The target is a cold shock domain-containing protein from Actinomycetes.

Target sequence: MPARGGEGVVARYDADRGFGFITPDAGGDDLFLHVSVIVGSESLEKGDRVRYKVRQSDRGPQADRVERL

Starting nanobody, numbered sequentially along the chain: QVQLQESGGGLVQPGGSLRLSCAASGFDFPLLTMGWFRQAPGKEREFVAASSWIRGTTNYADSVKGRFTISTDNAKNTVYLQMNSLNSGDTAVYYCAALDVWRRGTSDSGRYSYWGQGTQVTVSS

In silico complex, binder last:
């Protein structure tokens, strides 16, 4: 699949475990994000709007370069 | 490397109860949605219940709502299905299944990536 980006809303963020999920505005599965792909050093919270890229992995597409809007 | 193993099936009288267990290994268990499905002879596999501990959600098929309870024990990497008020329509092979917690469609068997071997539940007079 080609790399894609989009906007969405943080559905879950677990700072202690260093992961979260984004619900894409476009629909479909949520996207897994690891804390390392957040642009800058900002923390996220459920409900934050974000911009992201999509990266393919062995477990399917995941969020990359996640930026709080 | 990833395995699901069901147990607790058996023969039970109408109105009785059983508790099914499914032990998961080779997974980060809290990052799974755990599901139970069943298949009666001559019928298609159907959704029973699903649980996502991290999302704090549970879902049930209408046919089992109020009678069945899904629960998890993260320390044991185990999901349970408590089945009460059993009737002959509950007779089936019950399957444990797992889905990455970020995926949707938790009632759709085609979405699940990992499956147990199944355990037989028989409700007979």
């Amino acid at each position: 699949m080609p790399a894609r980006g989009g906007e969405g809303v943080v559905a879950r963020y677990d700072a202690d475990r260093g992961f979260g999920f984004i619900t894409p505005d476009a629909g479909g599965d949520d996207l897994f994000l690891h804390v390392s792909v957040i642009v800058g050093s900002e923390s996220l919270e459920k409900g934050d709007r974000v911009r992201y890229k999509v990266r393919q992995s062995d477990r399917g597409p995941q969020a990359d370069r996640v930026e709080r809007l | 490397q990833v395995q699901l193993q069901e147990s607790g099936g058996g023969l039970v009288q109408p109105g009785g109860s059983l508790r099914l267990s499914c032990a998961a290994s080779g997974f980060d268990f809290p990052l799974l949605t755990m599901g139970w499905f069943r298949q009666a002879p001559g019928k298609e596999r159907e959704f029973v219940a699903a649980s996502s501990w991290i999302r704090g959600t549970t879902n049930y098929a209408d046919s089992v709502k109020g009678r069945f309870t899904i629960s998890t024990d993260n320390a044991k990497n185990t999901v349970y299905l408590q089945m009460n008020s059993l009737n002959s329509g509950d007779t089936a092979v019950y399957y444990c299944a797992a889905l990455d917690v970020w995926r949707r469609g938790t009632s759709d068997s085609g979405r699940y990536s990992y499956w147990g071997q199944g355990t037989q539940v028989t409700v007979s007079s």

All structures and binding effects here are computed predictions, not measurements.

The first mutant combines P30A in CDR1, where proline grazes the target's Arg17, with D100T in CDR3, where aspartate forms a salt bridge with the target's Arg59. Does predicted binding go down?

Yes, and no reliable binding mode emerges. Threonine cannot supply the negative charge that pairs with Arg59, a plausible cause, though losing proline's rigidity may also matter. The starting design remains the current lead.

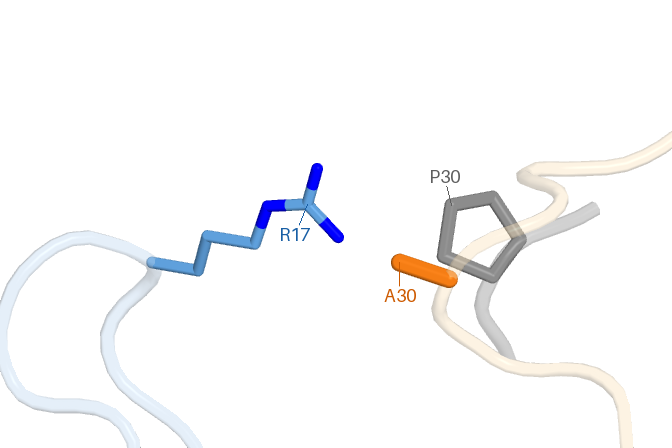
P30A near the target's Arg17, with the old side chain gray, the new one orange and target residues blue. Each close-up shows one of several predicted models, with close polar atoms joined by dashes; the description keeps to bonds found in a majority of the models.

V101A shortens a CDR3 side chain that rests against the target's Phe21. Is this mutant predicted to be better, worse or the same?

Better, and it becomes the current lead. Alanine still touches Phe21. The target's Arg17 gains a salt bridge with binder Asp28 and closer contact with Pro30, while losing Trp53. The smaller side chain may let the loops settle differently against the target.

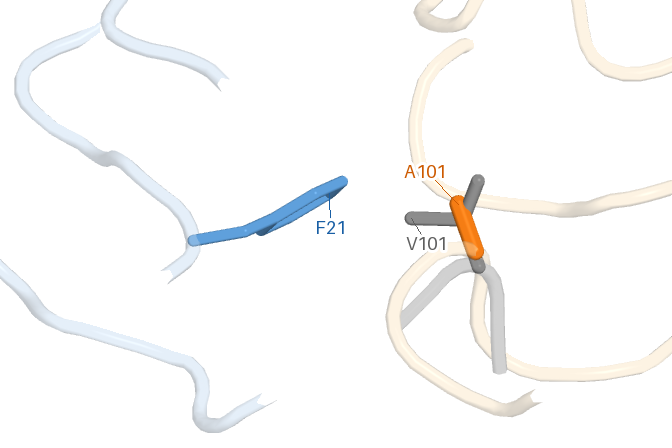
V101A beside the target's Phe21.

Now take F27W and P30R in CDR1 with R55K in CDR2. Binder Phe27 lies against the target's Arg59 and Pro30 against its Arg17, while Arg55 touches its Phe21 and pairs with its Asp30. Is predicted binding tighter or looser than the current lead's?

Much looser, with no dependable placement on the target. Arginine at 30 could repel Arg17, and lysine lacks the flat guanidinium group that suits both an aromatic ring and a carboxylate. The three effects cannot be separated.

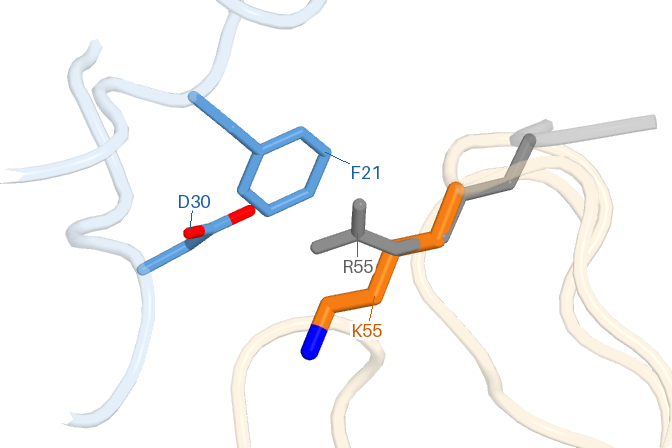
R55K with the target's Phe21 and Asp30.

Binder Ile54, in CDR2, contacts the target's Arg12, Phe19 and Phe21, and its backbone hydrogen-bonds to Arg12. Ala101 touches Phe21. Arg103, in CDR3, lies along the target's Asp29, forms a salt bridge with it and hydrogen-bonds to the backbone of target Arg59. Do I54V, A101V and R103Y together leave predicted binding unchanged?

No, it falls sharply, and the complex cannot be modelled with confidence. The mutant undoes the helpful alanine, and tyrosine cannot reproduce Arg103's charge pairing. The contribution of I54V is unresolved.

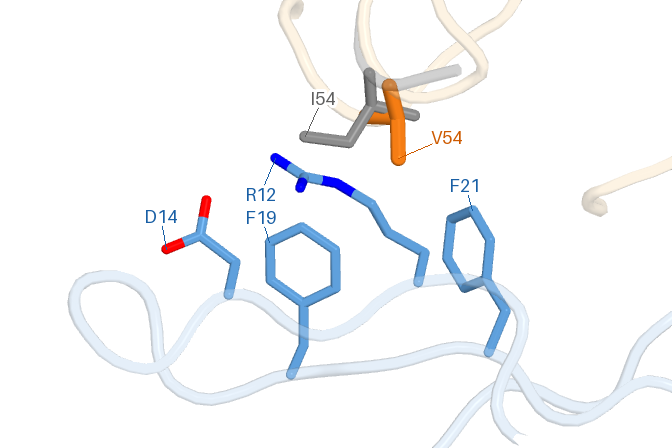
I54V overlaid on the earlier design's pose, with the target's Arg12, Phe19 and Phe21.

Consider L31Y, D100G and Y114W. Binder Leu31, in CDR1, sits on the target's Phe19, Asp100 pairs with its Arg59, and Tyr114, in CDR3, only brushes that arginine. Does predicted binding drop?

Yes, steeply, leaving no convincing bound arrangement. Glycine removes the charge and may loosen CDR3, while tyrosine may be too bulky for leucine's place. Any of the three replacements could contribute.

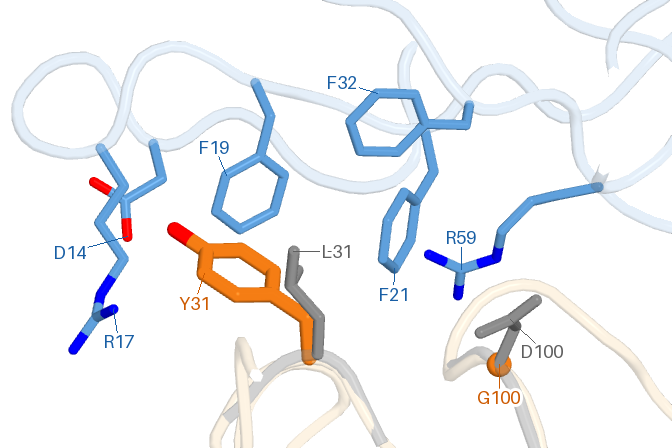
L31Y and D100G overlaid on the earlier design's pose, with target residues including Phe19, Phe21, Phe32 and Arg59.

L31N, R103E and Y114I alter the binder's leucine on target Phe19, its arginine paired with target Asp29, and its tyrosine at the fringe of target Arg59. How does this mutant compare with the current lead?

It is predicted to be far worse, and its position on the target is uncertain. Glutamate would set a negative charge beside Asp29, and polar asparagine is probably a poor partner for a phenyl ring.

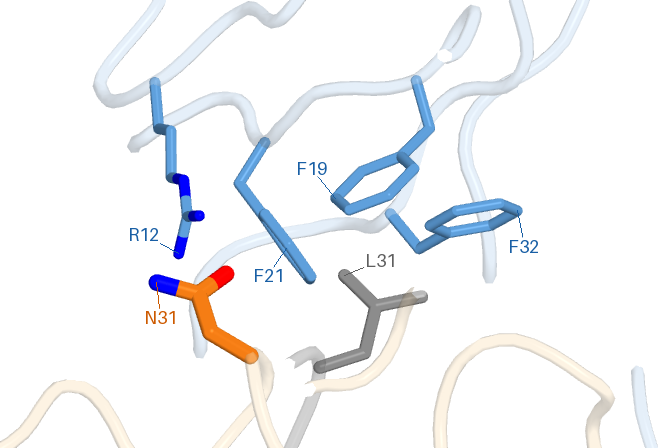
L31N among the target's Arg12, Phe19, Phe21 and Phe32.

The mutant F27M, I54D, R103K changes the binder's ring on target Arg59, its isoleucine on target Arg12, Phe19 and Phe21, and its arginine on target Asp29. Is it expected to bind more tightly or more loosely?

Neither: predicted affinity roughly matches the current lead, which stays. Met27 keeps the Arg59 contact. Asp54 only skims Arg12, Lys103 touches Asp29 without arginine's salt bridge or hydrogen bond, and binder Arg55 leaves Phe21. The contacts do not explain why these losses cost so little.

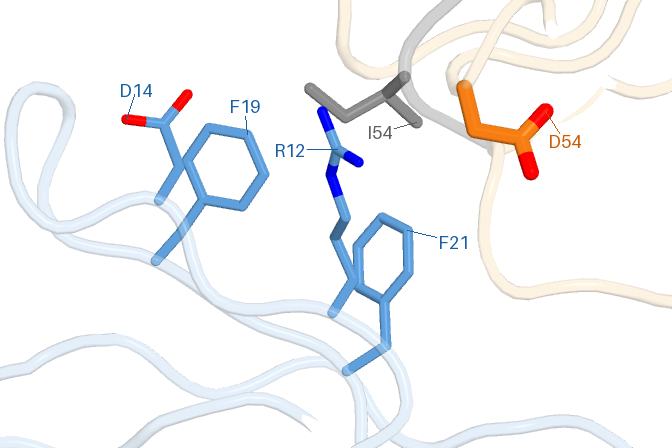
I54D with the target's Arg12, Asp14, Phe19 and Phe21.

R103F alone replaces the binder arginine that links the target's Asp29 and Arg59 backbone. Does predicted binding stay where it was?

No, it drops greatly, and no trustworthy complex is found. Here a single replacement is responsible. A bulky ring with neither charge nor hydrogen-bond donors appears badly matched to this polar site, which also makes R103Y a likely liability in the earlier mutant.

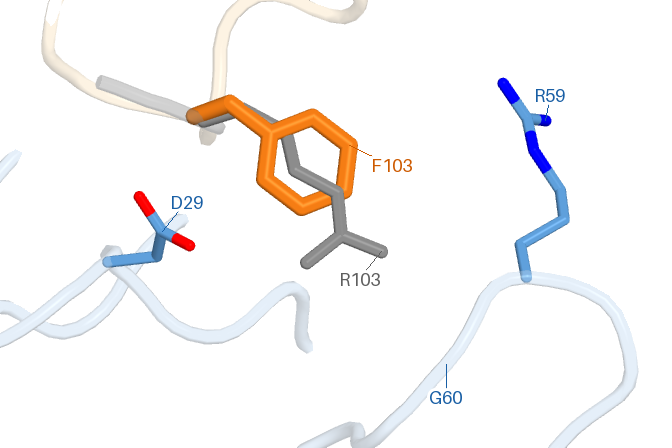
R103F near the target's Asp29, Arg59 and Gly60.

P30V and I54V put valine in place of the binder's proline on target Arg17 and its isoleucine on target Arg12, Phe19 and Phe21. Does predicted binding decline?

No, it rises, and both replacements enter the current lead. Val30 still touches Arg17, and Val54 keeps all of isoleucine's contacts, including the backbone hydrogen bond. Binder Asp28 loses its salt bridge with Arg17. The contacts offer no clear reason for the gain, but I54V is evidently acceptable in this setting.

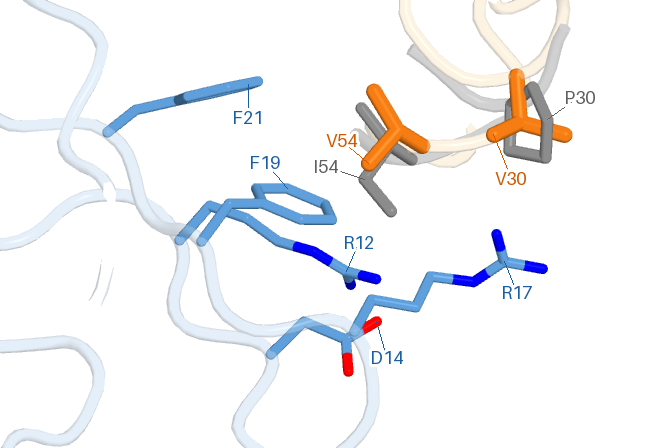
I54V and P30V with target residues including Arg12, Arg17, Phe19 and Phe21.

Next come D28W, R104K and Y114D. Binder Asp28, in CDR1, and Tyr114 now have no lasting target contacts. Arg104, in CDR3, hydrogen-bonds to the target's Thr23, pairs with its Asp30, and bonds through its own backbone to its Asp29. Is the prediction better, worse or the same?

Better, so all three are carried forward. Trp28 rests on the target's Phe19, and binder Leu31 now reaches its Phe21 and Phe32 too. Lys104 keeps the backbone bond to Asp29 but trades the other two interactions for a hydrogen bond to the target's Gly28 backbone. Asp114 makes no persistent contact. Fuller coverage of the target's exposed phenylalanines may explain the gain, though no replacement is isolated.

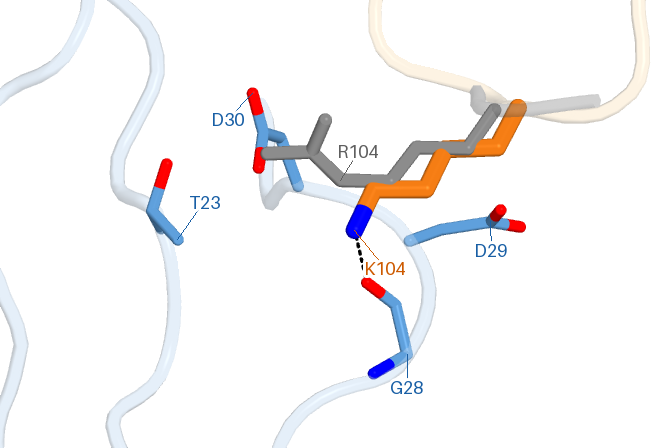
R104K with the target's Thr23, Gly28, Asp29 and Asp30.

Binder Trp53, in CDR2, again touches the target's Arg17. Trp102, in CDR3, lies against the target's Phe21, Asp30 and Phe32, with a backbone-to-backbone hydrogen bond to Asp30, and Arg103 pairs with Asp29. Should W53Q, W102Y and R103E give tighter or looser binding?

Far looser in the prediction, with no well-defined complex. Glutamine and tyrosine offer less surface than the tryptophans, and glutamate probably repels Asp29. The charge reversal could be enough by itself, so this says little about either tryptophan.

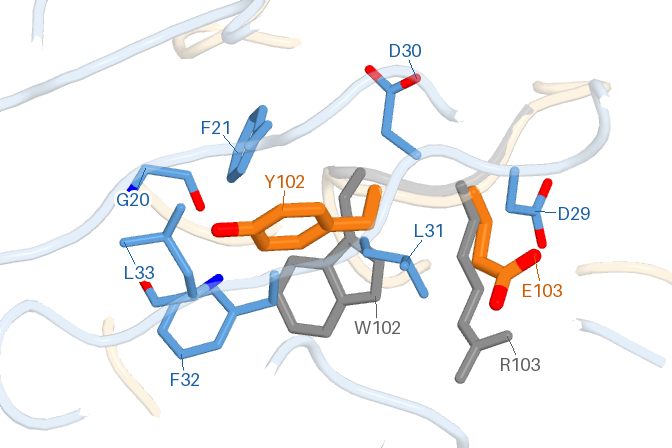
W102Y and R103E overlaid on the earlier design's pose, with target residues including Phe21, Asp29, Asp30 and Phe32.

V30I, L31N and L32F change neighbors in CDR1. Binder Val30 now only grazes target Arg17, Leu31 contacts target Phe19, Phe21 and Phe32, and Leu32 brushes target Arg59. Is predicted binding unaffected?

No, it is much weaker, and the binder finds no reliable seat. Asparagine would put an amide against three nonpolar rings, making it the likeliest cause, although the two larger neighbors might crowd the loop.

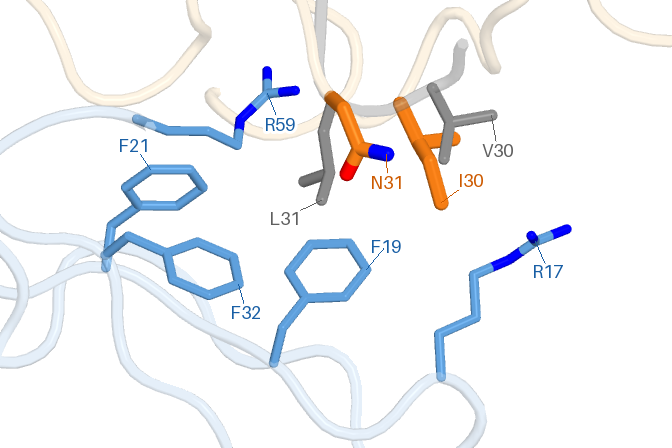
L31N and V30I with target residues including Arg17, Phe19, Phe21 and Phe32.

L31R, L32P and R103K replace the binder's leucine on the three target phenylalanines, its leucine at the edge of target Arg59, and its arginine paired with target Asp29. Does predicted binding fall?

Yes, by a wide margin. Arg31 and Pro32 make no sustained contact, and Lys103 merely touches Asp29. CDR1 appears to shift: binder Phe29 meets the target's Phe32 and His34, Val30 meets its Phe19, and Phe27 leaves its Arg59. Since R103K also occurs in a mutant that held level, the CDR1 replacements are the stronger suspects.

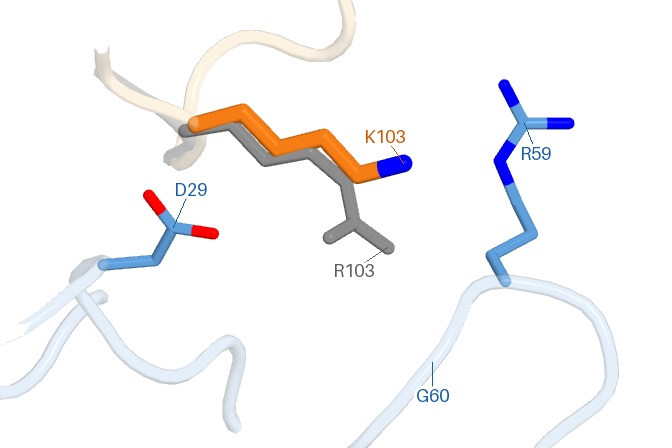
R103K near the target's Asp29, Arg59 and Gly60.

Now combine L31G, T33A and W102Y. Binder Leu31 and Trp102 both touch the target's Phe21 and Phe32, while Thr33, in CDR1, has no regular contact. Is this mutant predicted to be better than the current lead, worse or equal?

Far worse, with no credible binding mode. Removing the leucine side chain while shrinking the tryptophan probably uncovers the aromatic patch from two sides. An effect of T33A on loop shape cannot be excluded.

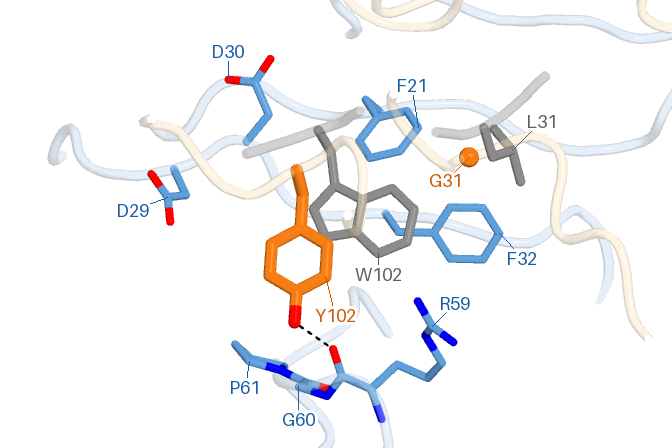
W102Y and L31G with target residues including Phe21, Asp30 and Phe32.

R111H replaces another CDR3 arginine that forms a salt bridge with the target's Asp29. Is predicted binding tighter or looser?

Looser. His111 holds no contact with the target. Histidine is shorter and mostly uncharged at neutral pH, so the lost salt bridge is the likely cost, even with Arg103 still available to Asp29.

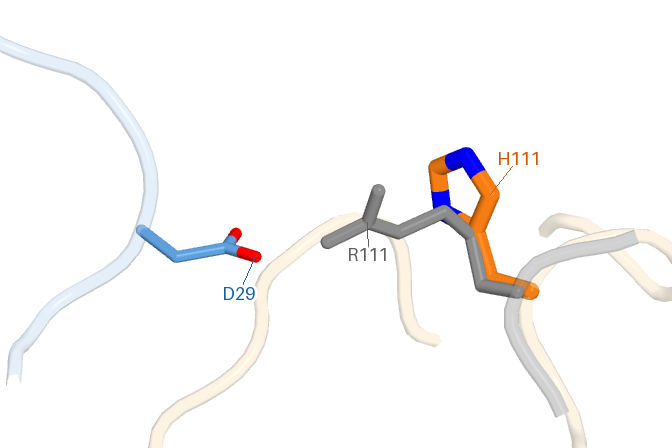
R111H and the target's Asp29.

R103N puts a small amide in place of the binder arginine that bonds to the target's Asp29 and Arg59 backbone. Does this leave predicted binding unchanged?

No, it goes down. Asn103 still touches Asp29 but makes neither bond, and a new salt bridge from binder Lys104 to target Asp30 does not make up the difference. The penalty is milder than phenylalanine's on an earlier lead, suggesting that this site accepts a polar group more readily than a ring.

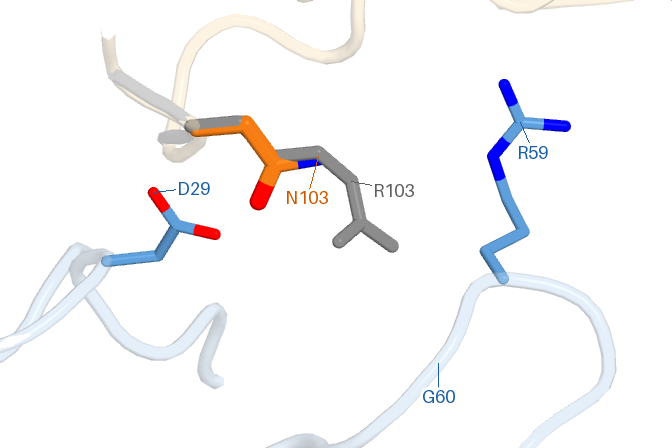
R103N near the target's Asp29, Arg59 and Gly60.

F27V shrinks the binder residue lying on the target's Arg59, and L31Y enlarges the one touching its Phe19, Phe21 and Phe32. Does predicted binding go down?

Yes, greatly, and the bound arrangement is unresolved. Valine may be too short to reach Arg59 as phenylalanine and methionine do, and tyrosine may not fit leucine's space. The current lead stays.

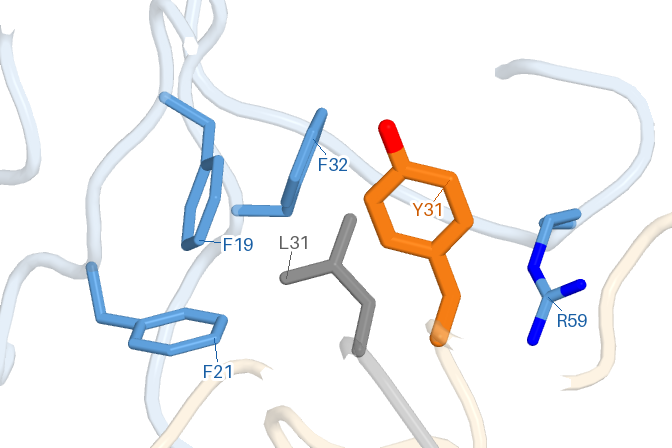
L31Y among the target's Phe19, Phe21, Phe32 and Arg59.

The best design carries D28W, P30V, I54V, V101A, R104K and Y114D. It is predicted to bind far better than the starting nanobody, with moderate confidence in the modelled interface.

Final sequence: QVQLQESGGGLVQPGGSLRLSCAASGFWFVLLTMGWFRQAPGKEREFVAASSWVRGTTNYADSVKGRFTISTDNAKNTVYLQMNSLNSGDTAVYYCAALDAWRKGTSDSGRYSDWGQGTQVTVSS

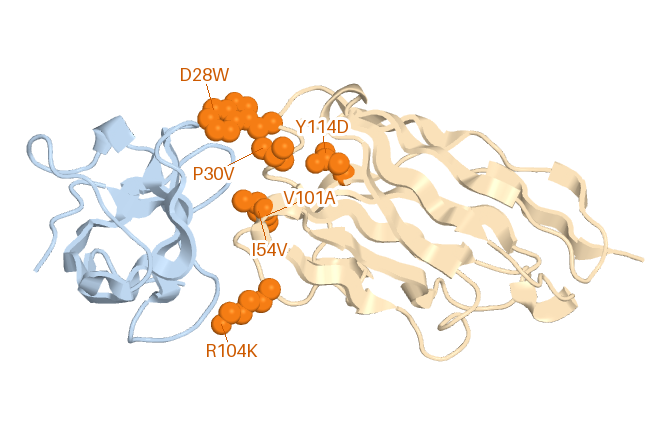
The final complex, with the target pale blue, the binder pale orange and side chains that differ from the start as orange spheres.

The predictions favor nonpolar cover for the target's Phe19, Phe21 and Phe32, supplied by binder Trp28, Leu31, Val54 and Trp102, with a small alanine at 101 preferred over valine. Every mutant that replaces Leu31 or Trp102 fares far worse, though always with other replacements present. Position 54 seems more forgiving.

They also favor positive charge facing the target's Asp29 and Asp30. Single replacements support arginine at binder positions 103 and 111, although lysine at 103 holds level in one combination. Binder Arg55 pairs with Asp30, and Lys104 bonds to the neighboring loop. The target's Arg59 is met by binder Asp100 and Phe27, and its Arg17 by Trp53, all less directly tested.

The choices to avoid, by these predictions, are an aromatic or acidic residue at binder position 103, histidine at 111 and, more tentatively, loss of the negative charge at 100 or a polar, charged, bulky or absent side chain at 31.